User: The target is a Tox-PL-2 domain-containing protein from Cyanobacteriota.

Target sequence: MQEVLCLTNGADDSVIADLEEAIGNLVVRFPLLHCEECARTLKRWLKQRGIPGKLWRLSTQYDNEDFILSDRLEQQGCSETITENGVHYGVEVYGKIFDNLSRQGLSLEDWVQDFTSLSNQFTVEVIEEF

Starting minibinder: GKVRFIPVSIIKGIIRGFLLEKENGRLRVLARTAVKKSDYKNLKDFLADFVKEAKVDPRDVSRVTVRDEAFPPGEMLTLDLLEVLQ

Predicted complex (target, then binder):
Amino acid sequence: MQEVLCLTNGADDSVIADLEEAIGNLVVRFPLLHCEECARTLKRWLKQRGIPGKLWRLSTQYDNEDFILSDRLEQQGCSETITENGVHYGVEVYGKIFDNLSRQGLSLEDWVQDFTSLSNQFTVEVIEEF
Amino acid sequence: GKVRFIPVSIIKGIIRGFLLEKENGRLRVLARTAVKKSDYKNLKDFLADFVKEAKVDPRDVSRVTVRDEAFPPGEMLTLDLLEVLQ
């Protein structure tokens, strides 16, 4: 039976989709400006289930740039900053980064490109793998 | 109280301007633009266009801050919008 090869190469697409839906339901509970609490909660939720992930931090290039705008929020009519200190967090699970700004995860490239700052220059780094 | 201000960055040949409003602890972007530096002779011309496009009364803007890649890292210039536009 050929289903064994799918199991040895990773999780079933149906299982991944169910996981992503559960993550999406969790992250949307966190209001704007609560991205760090969102990321820490999602990290804890994943570790309890033995699911590996990465904690990403996106920071404005300069310390006195304290706003970040999100294209995802602008498309929803929201013009508010997503941060007050120039820092935003997300959690990568199976190649998609989740944060409190949308139910769906984004690739790293799309996640970074979603943001605008004063200089439009960012430092993007993994601060924990779990 | 509402407080409005205009941060500007000039980096890698691009001028980015934002009209920000802070009210009740919330920060909103009321207008923004990104234009080629080469399209403008000076900062005054850029600010005149931006203020006109954003439809903001310059008297309602508390300050303009400017980050330019030519400045020492992390340094910004603070300007009075009315003085710049004269």
């Amino acid at each position: 039976m050929q289903e064994v090869l799918c199991l040895t190469n990773g999780a079933d697409d149906s299982v991944i989709a169910d996981l992503e839906e559960a993550i999406g339901n969790l992250v949307v509970r966190f209001p704007l400006l609560h991205c760090e609490e969102c990321a820490r909660t999602l990290k804890r939720w994943l570790k309890q289930r033995g699911i590996p992930g990465k904690l990403w931090r996106l920071s404005t290039q300069y310390d006195n740039e304290d706003f970040i705008l999100s294209d995802r929020l602008e498309q929803q009519g929201c013009s508010e900053t997503i941060t007050e200190n120039g820092v935003h967090y997300g959690v990568e699970v199976y190649g998609k980064i989740f944060d409190n700004l949308s139910r769906q995860g984004l690739s790293l490239e799309d996640w970074v490109q979603d943001f605008t700052s004063l200089s439009n220059q960012f430092t993007v780094e993994v601060i924990e793998e779990f | 109280g509402k407080v409005r201000f205009i941060p500007v960055s000039i980096i890698k040949g691009i001028i980015r301007g934002f009209l920000l409003e802070k009210e009740n602890g919330r920060l909103r972007v009321l207008a923004r633009t990104a234009v080629k530096k080469s399209d403008y002779k000076n900062l005054k011309d850029f600010l005149a266009d931006f203020v006109k496009e954003a439809k903001v009364d310059p008297r309602d803007v508390s300050r303009v801050t400017v980050r330019d890649e030519a400045f020492p890292p992390g340094e910004m210039l603070t300007l009075d919008l009315l003085e710049v536009l004269q």

All structures and binding effects discussed here are computed, with none measured.

Suppose someone swaps in M76T, where the binder's loop residue Met76 rests against the target's Asn64. Is that an upgrade for binding?

Advisor: No, the prediction is more of a wash, so the starting design remains the incumbent, the best so far. The shorter Thr76 only grazes the target's Asn64, which suggests that close packing here adds little.

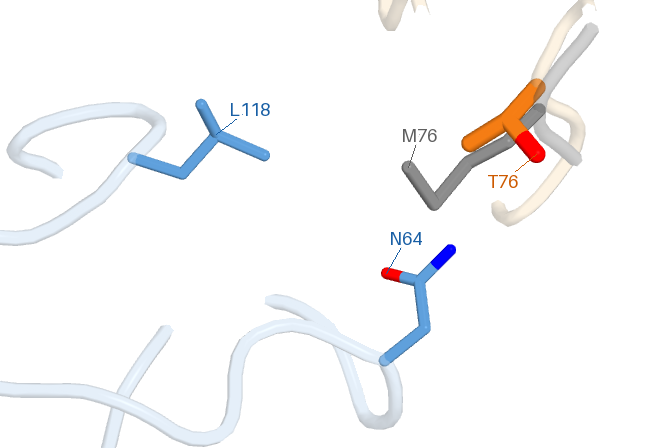
M76T beside target Asn64 and Leu118, with the old side chain gray, the new one orange and target residues blue. In every panel, a dashed line is a polar contact in that particular model; only those that persist from model to model count as bonds in the text.

User: In the binder's third strand, Arg28 lies against the target's Glu80. Is the R28N variant a stronger or weaker binder than the incumbent?

Advisor: Weaker, as predicted here. Asn28 hardly reaches Glu80, and binder Arg32 loses its salt bridge to target Glu74. A long, positive side chain probably suits this acidic area better than a short, neutral one.

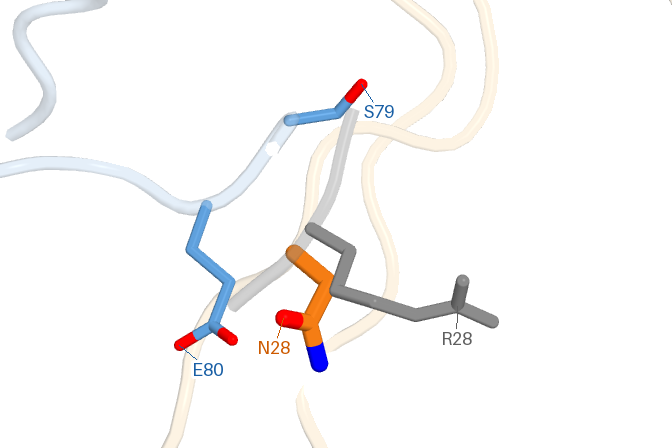
R28N with target Ser79 and Glu80.

User: Ile11, in the binder's first strand, touches the target's Ser119. Does I11P hurt or help binding?

Advisor: It hurts predicted binding badly. Pro11 makes no lasting contact with the target. Proline has less reach and lacks a backbone amide hydrogen, so it may both remove packing and disturb the strand.

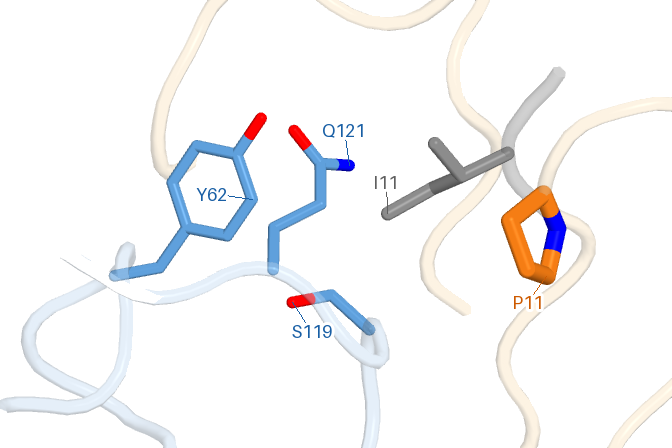
I11P with target Tyr62, Ser119 and Gln121.

User: The binder's third-strand Arg26 forms a salt bridge with target Glu80. Would R26K be an upgrade?

Advisor: No, the computed result is about even. Lys26 has no steady partner on the target, and binder Met76 slips off target Asn64. Neither lost contact seems essential.

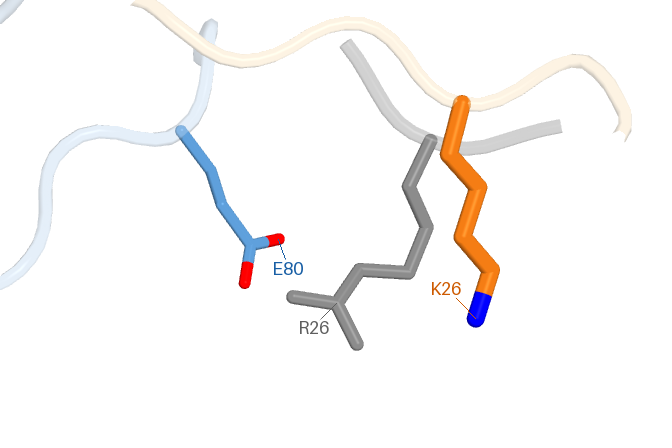
R26K with target Glu80.

User: Phe18, in the binder's second strand, sits among the target's Phe67, Leu69, Thr116 and Leu118. Does F18Y make a stronger or weaker binder?

Advisor: Far weaker, by prediction. The variant has no reliable placement on the target, so its contacts are unknown. Tyrosine adds only a hydroxyl, but burying that polar group in a largely hydrophobic patch may crowd it or leave a hydrogen bond unsatisfied.

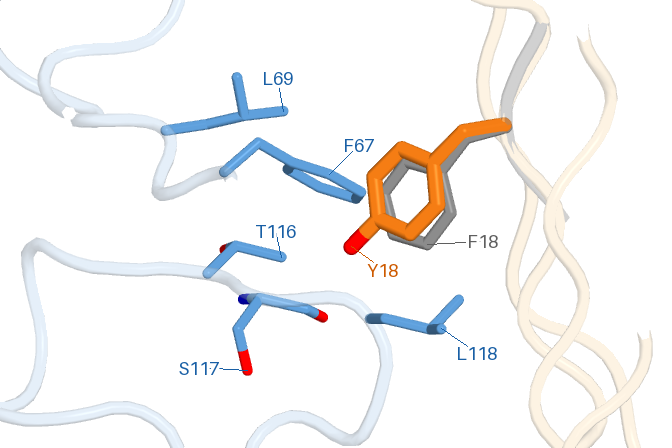
F18Y laid onto the incumbent's pose, with target Phe67, Leu69, Thr116 and Leu118.

User: On the same binder strand, Arg16 leans on the target's Asn120. Say whether R16K hurts or helps.

Advisor: It is predicted to hurt greatly, and no dependable bound arrangement emerges. Lysine keeps the positive charge, so arginine's reach or its flat, hydrogen-bonding guanidinium group is probably what matters.

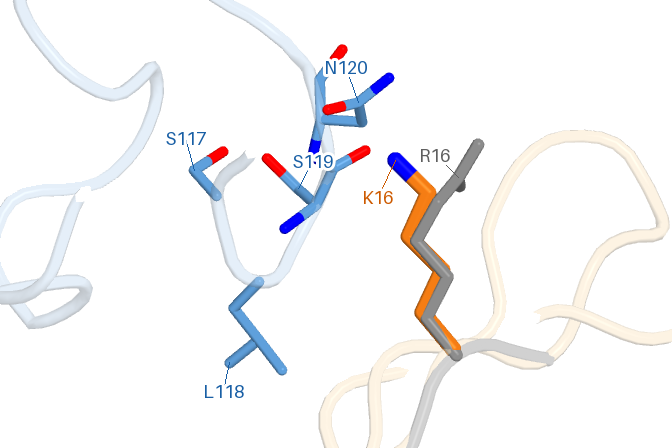
R16K laid onto the incumbent's pose, with target Ser117 through Asn120.

User: Suppose R16Y replaces that arginine next to target Asn120 instead. Is that an upgrade?

Advisor: No, a large predicted downgrade, again with the binder's placement uncertain. A flat aromatic ring apparently cannot stand in for arginine's combination of shape, charge and hydrogen bonding.

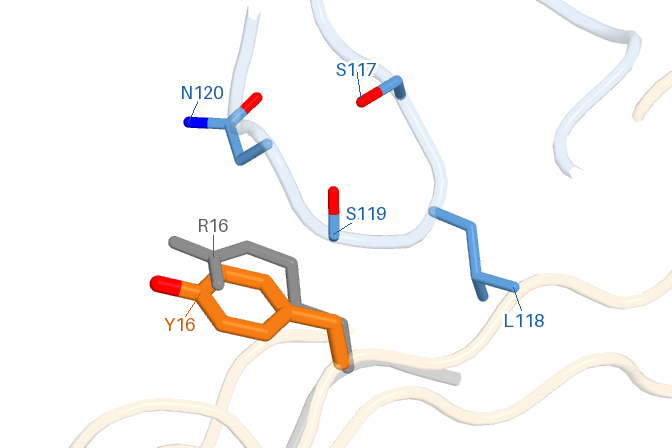
R16Y laid onto the incumbent's pose, with target Ser117 through Asn120.

User: The binder's second-strand Leu20 meets the target's Phe67. Is the L20A variant stronger or weaker than the incumbent?

Advisor: Weaker, in the model. Ala20 still touches Phe67, and binder Phe5, Arg16 and Phe18 gain contacts with target Phe67, Leu118 and Ser117, respectively. However, binder Ser9 loses its hydrogen bond to the target's Leu118 backbone. The interface may be settling around the smaller side chain at that bond's expense.

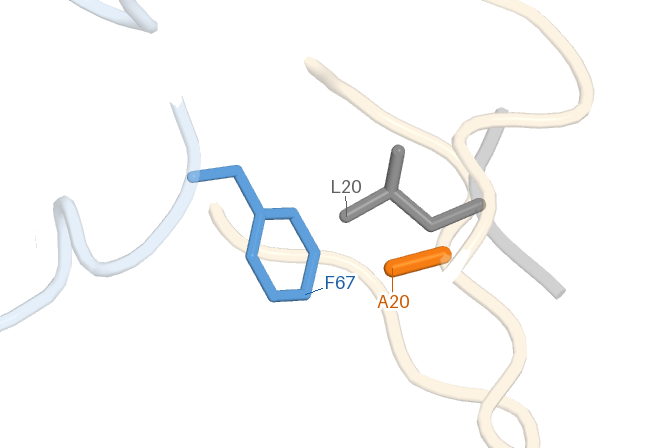
L20A with target Phe67.

User: Back at binder Ile11, which contacts target Ser119, does I11S hurt or help?

Advisor: It hurts modelled binding severely. Ser11 holds no stable target contact, and binder Arg67 no longer rests on target Tyr62. Serine lacks proline's backbone restrictions, so lost side-chain bulk is a plausible cause for both results.

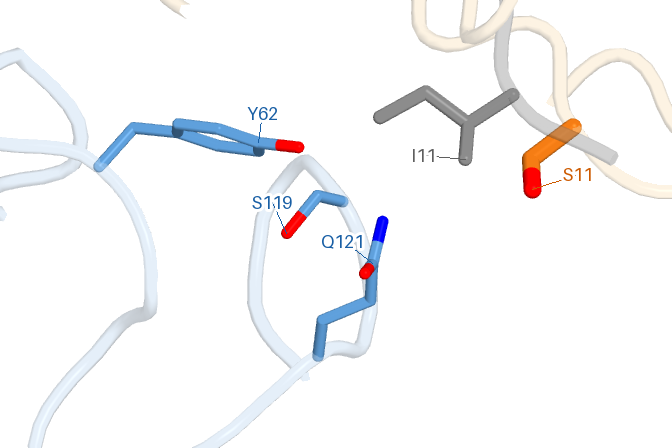
I11S with target Tyr62, Ser119 and Gln121.

User: Suppose L20Y goes in where binder Leu20 meets target Phe67. Would binding improve?

Advisor: No, the prediction is a steep downgrade. Tyr20 keeps the Phe67 contact, but the binder loses Ser9's hydrogen bond and Ile11's packing against target Ser119. Binder Arg16 moves from target Asn120 to Leu118 and Ser119, while the backbone of binder Val8 gains a hydrogen bond to target Asn64. The larger ring probably pushes the interface out of alignment.

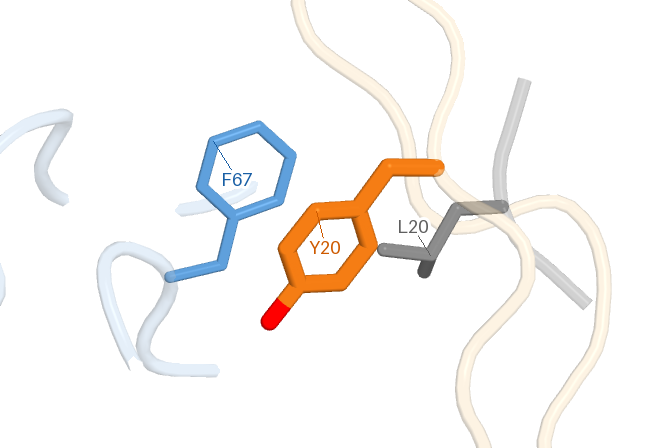
L20Y with target Phe67.

User: The binder's first-strand Ser9 touches target Leu118 and hydrogen-bonds to its backbone. Is the S9D variant stronger or weaker?

Advisor: Much weaker, as computed. Asp9 still touches Leu118 but loses the bond. Binder Ile11 also leaves target Ser119, and binder Phe18 leaves target Leu69 and Thr116. Charged aspartate cannot donate a hydrogen bond as serine does, and is probably costly to bury here.

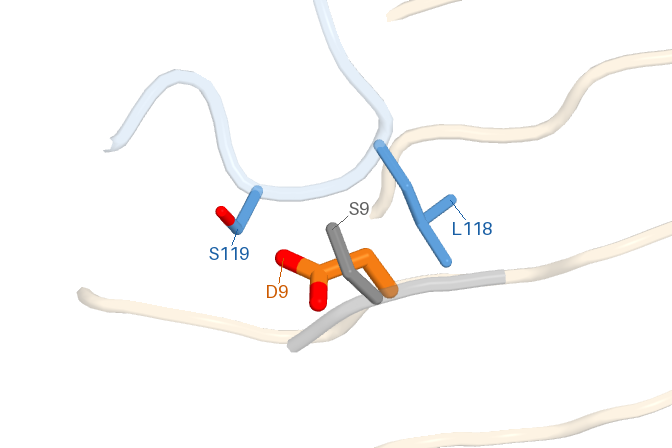
S9D with target Leu118 and Ser119.

User: Arg67, in the binder's fourth strand, lies against target Tyr62, hydrogen-bonds to Asn64 and forms a salt bridge with Glu65. Say whether R67L hurts or helps.

Advisor: It helps predicted binding greatly, and this variant becomes the incumbent. Leu67 gives up the polar bonds and nestles against target Tyr62, Glu65 and Leu118, while binder Phe18 gains target Ser117. Leucine likely extends the hydrophobic cluster around Leu118, whereas arginine's bonds may barely repay the cost of shedding water.

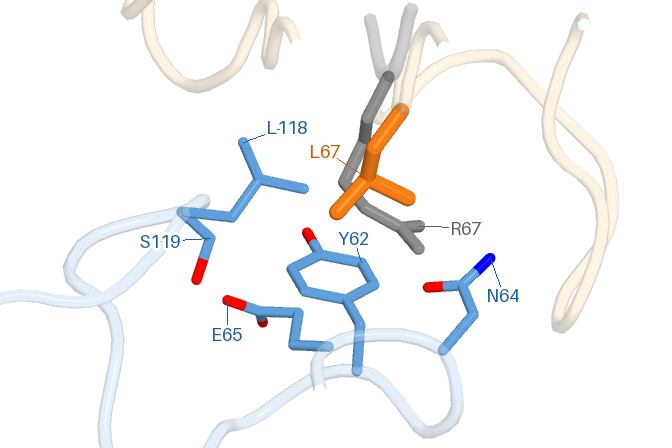
R67L with target Tyr62, Asn64, Glu65 and Leu118.

User: Binder Leu67 now contacts target Tyr62, Glu65 and Leu118. Would swapping in L67H be an upgrade?

Advisor: No, a major computed downgrade. His67 retains only Tyr62, and binder Lys12 loses a contact that the incumbent makes with target Gln121. Like arginine, histidine is polar and misses Leu118, which supports a preference for nonpolar packing here.

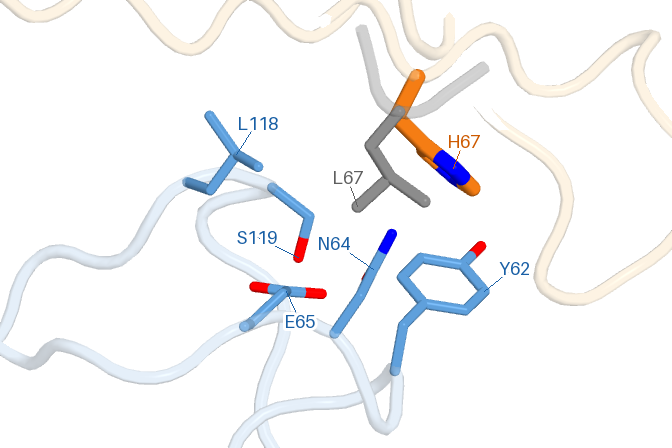
L67H with target Tyr62, Asn64, Glu65 and Leu118.

User: L20H changes the binder leucine facing target Phe67. Is that variant stronger or weaker than the incumbent?

Advisor: It is expected to be far weaker. His20 stays against Phe67, but the binder shifts, and its Pro7 and Ser9 lose hold of target Leu118. Binder Arg16 and Leu27 pick up target Leu118 and Glu84, respectively, and binder Arg63 forms a salt bridge with target Asp66. Alanine, tyrosine and histidine all break Ser9's hydrogen bond, suggesting that leucine's shape sets how the binder sits.

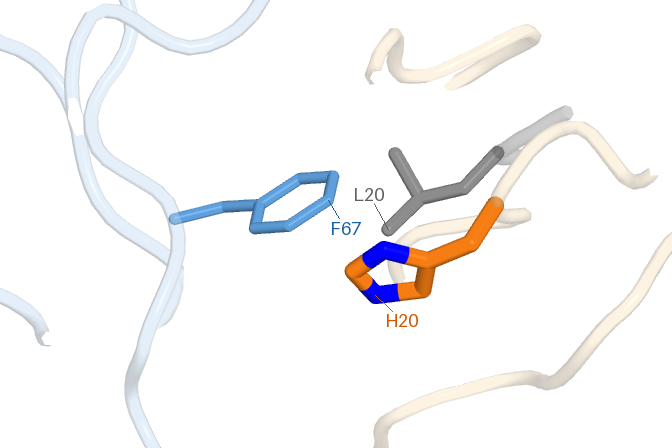
L20H with target Phe67.

User: With R67L in place, binder Arg26 still pairs with target Glu80. Does R26K hurt or help in this setting?

Advisor: Neither, according to the prediction. Lys26 only brushes Glu80, so the salt bridge again looks dispensable, perhaps because water competes for both charges.

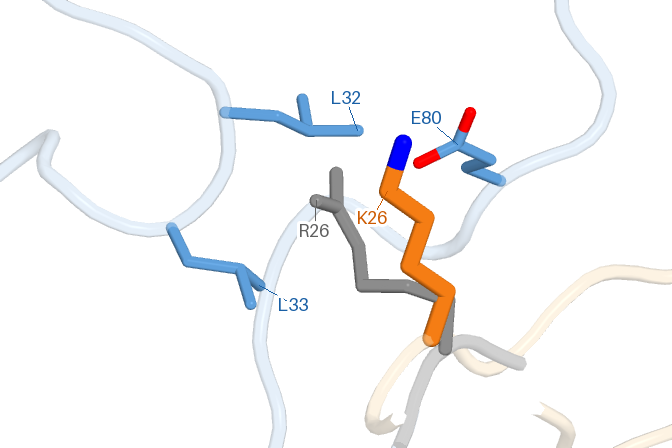
R26K with target Leu32, Leu33 and Glu80.

User: The incumbent's Ile11 touches target Tyr62, Ser119 and Gln121. Suppose someone makes I11Y. Is that an upgrade?

Advisor: No, modelled binding is about level, so isoleucine stays. Tyr11 keeps only Gln121. Binder Arg16 loses a hydrogen bond to the target's Ser119 backbone, and binder Phe18 loses target Ser117. The contacts alone do not explain this tolerance, though tyrosine may supply bulk that serine and proline lack.

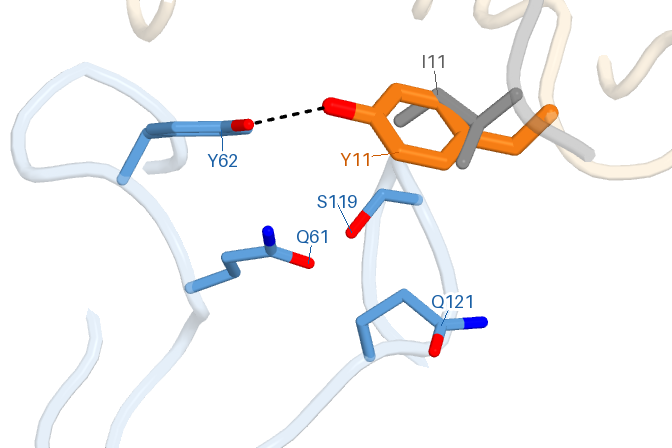
I11Y with target Gln61, Tyr62, Ser119 and Gln121.

User: The binder's third-strand Val29 touches target Leu69 and hydrogen-bonds through its backbone to target Ser79. Is the V29F variant stronger or weaker?

Advisor: Neither, it is predicted to be about on par, and valine stays. Phe29 keeps Leu69 and the backbone pairing, and adds packing against target Glu74 and Ser79. Those gains may be offset as binder Lys12 leaves target Gln121 and binder Arg16 loses its bond to target Ser119.

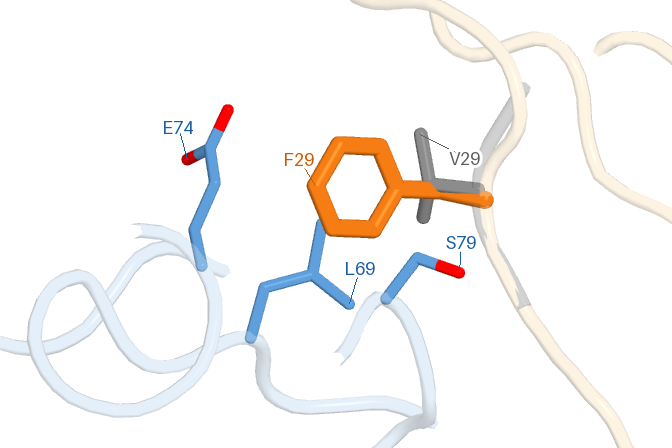
V29F with target Leu69, Glu74 and Ser79.

User: For that same valine beside target Leu69 and Ser79, say whether V29S hurts or helps.

Advisor: It helps predicted binding, so V29S joins R67L in the incumbent. Ser29 keeps the Leu69 contact and the backbone pairing with Ser79, although a further hydrogen bond to Ser79 disappears. No new contact explains the gain. A small polar residue may simply sit more comfortably here.

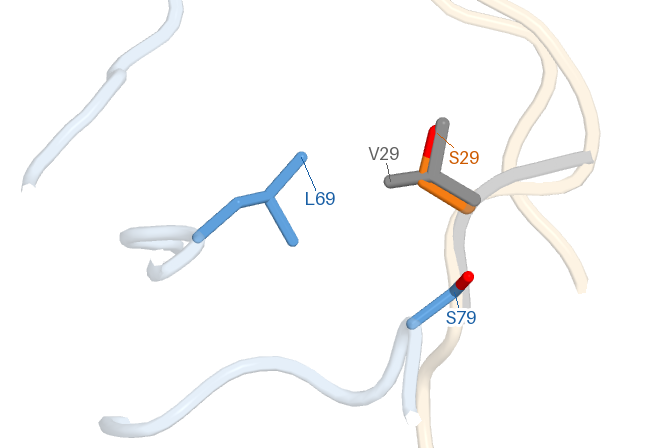
V29S with target Leu69 and Ser79.

User: Binder Met76 still rests on target Asn64. Would M76Y be an upgrade?

Advisor: No, it computes as a wash, and methionine stays. Tyr76 also lies against Asn64, and binder Arg28 gains a contact with target Ser79. Together with the threonine result, this suggests a permissive loop position.

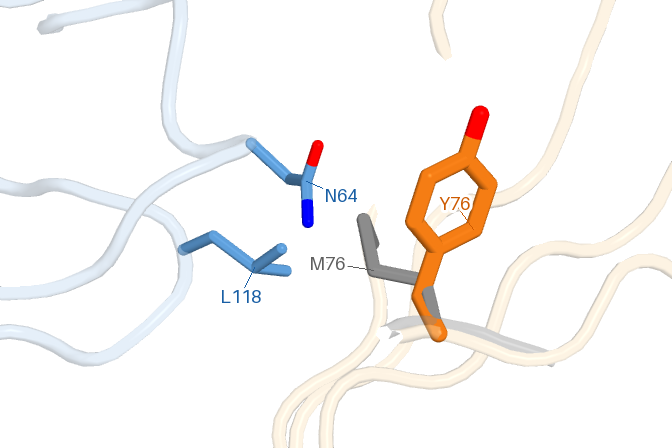
M76Y with target Asn64 and Leu118.

User: Which design comes out best overall?

Advisor: The one carrying R67L and V29S, which has a confidently modelled interface and is predicted to bind far better than the start.

Its sequence: GKVRFIPVSIIKGIIRGFLLEKENGRLRSLARTAVKKSDYKNLKDFLADFVKEAKVDPRDVSRVTVLDEAFPPGEMLTLDLLEVLQ

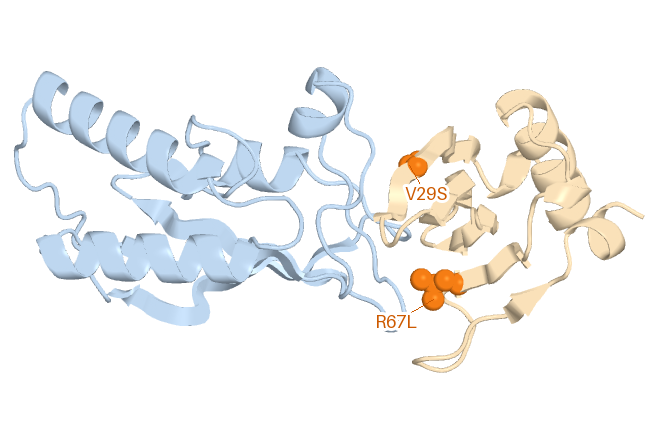
The whole final complex, with the target pale blue, the binder pale orange and the side chains changed by R67L and V29S as orange spheres.

User: What does this target want from a binder?

Advisor: The predictions favor well-fitted hydrophobic packing around the target's Phe67, Leu69, Leu118 and Tyr62. On the binder, that means phenylalanine at 18 and leucine at 20 and 67. Alongside these, they favor Ser9 bonding to the target's Leu118 backbone, a substantial side chain such as isoleucine or tyrosine at 11, and arginine at 16.

Where the binder's third strand pairs with the target's backbone at Ser79 and Thr81, they prefer arginine to asparagine at 28, and serine to valine or phenylalanine at 29. Binder position 26 accepts lysine, and 76 accepts threonine or tyrosine.

They argue against adding a hydroxyl to the binder's Phe18, or placing aspartate at 9, serine or proline at 11, lysine or tyrosine at 16, or alanine or a polar ring at 20. At binder position 67, they disfavor polar side chains, even one that makes a salt bridge.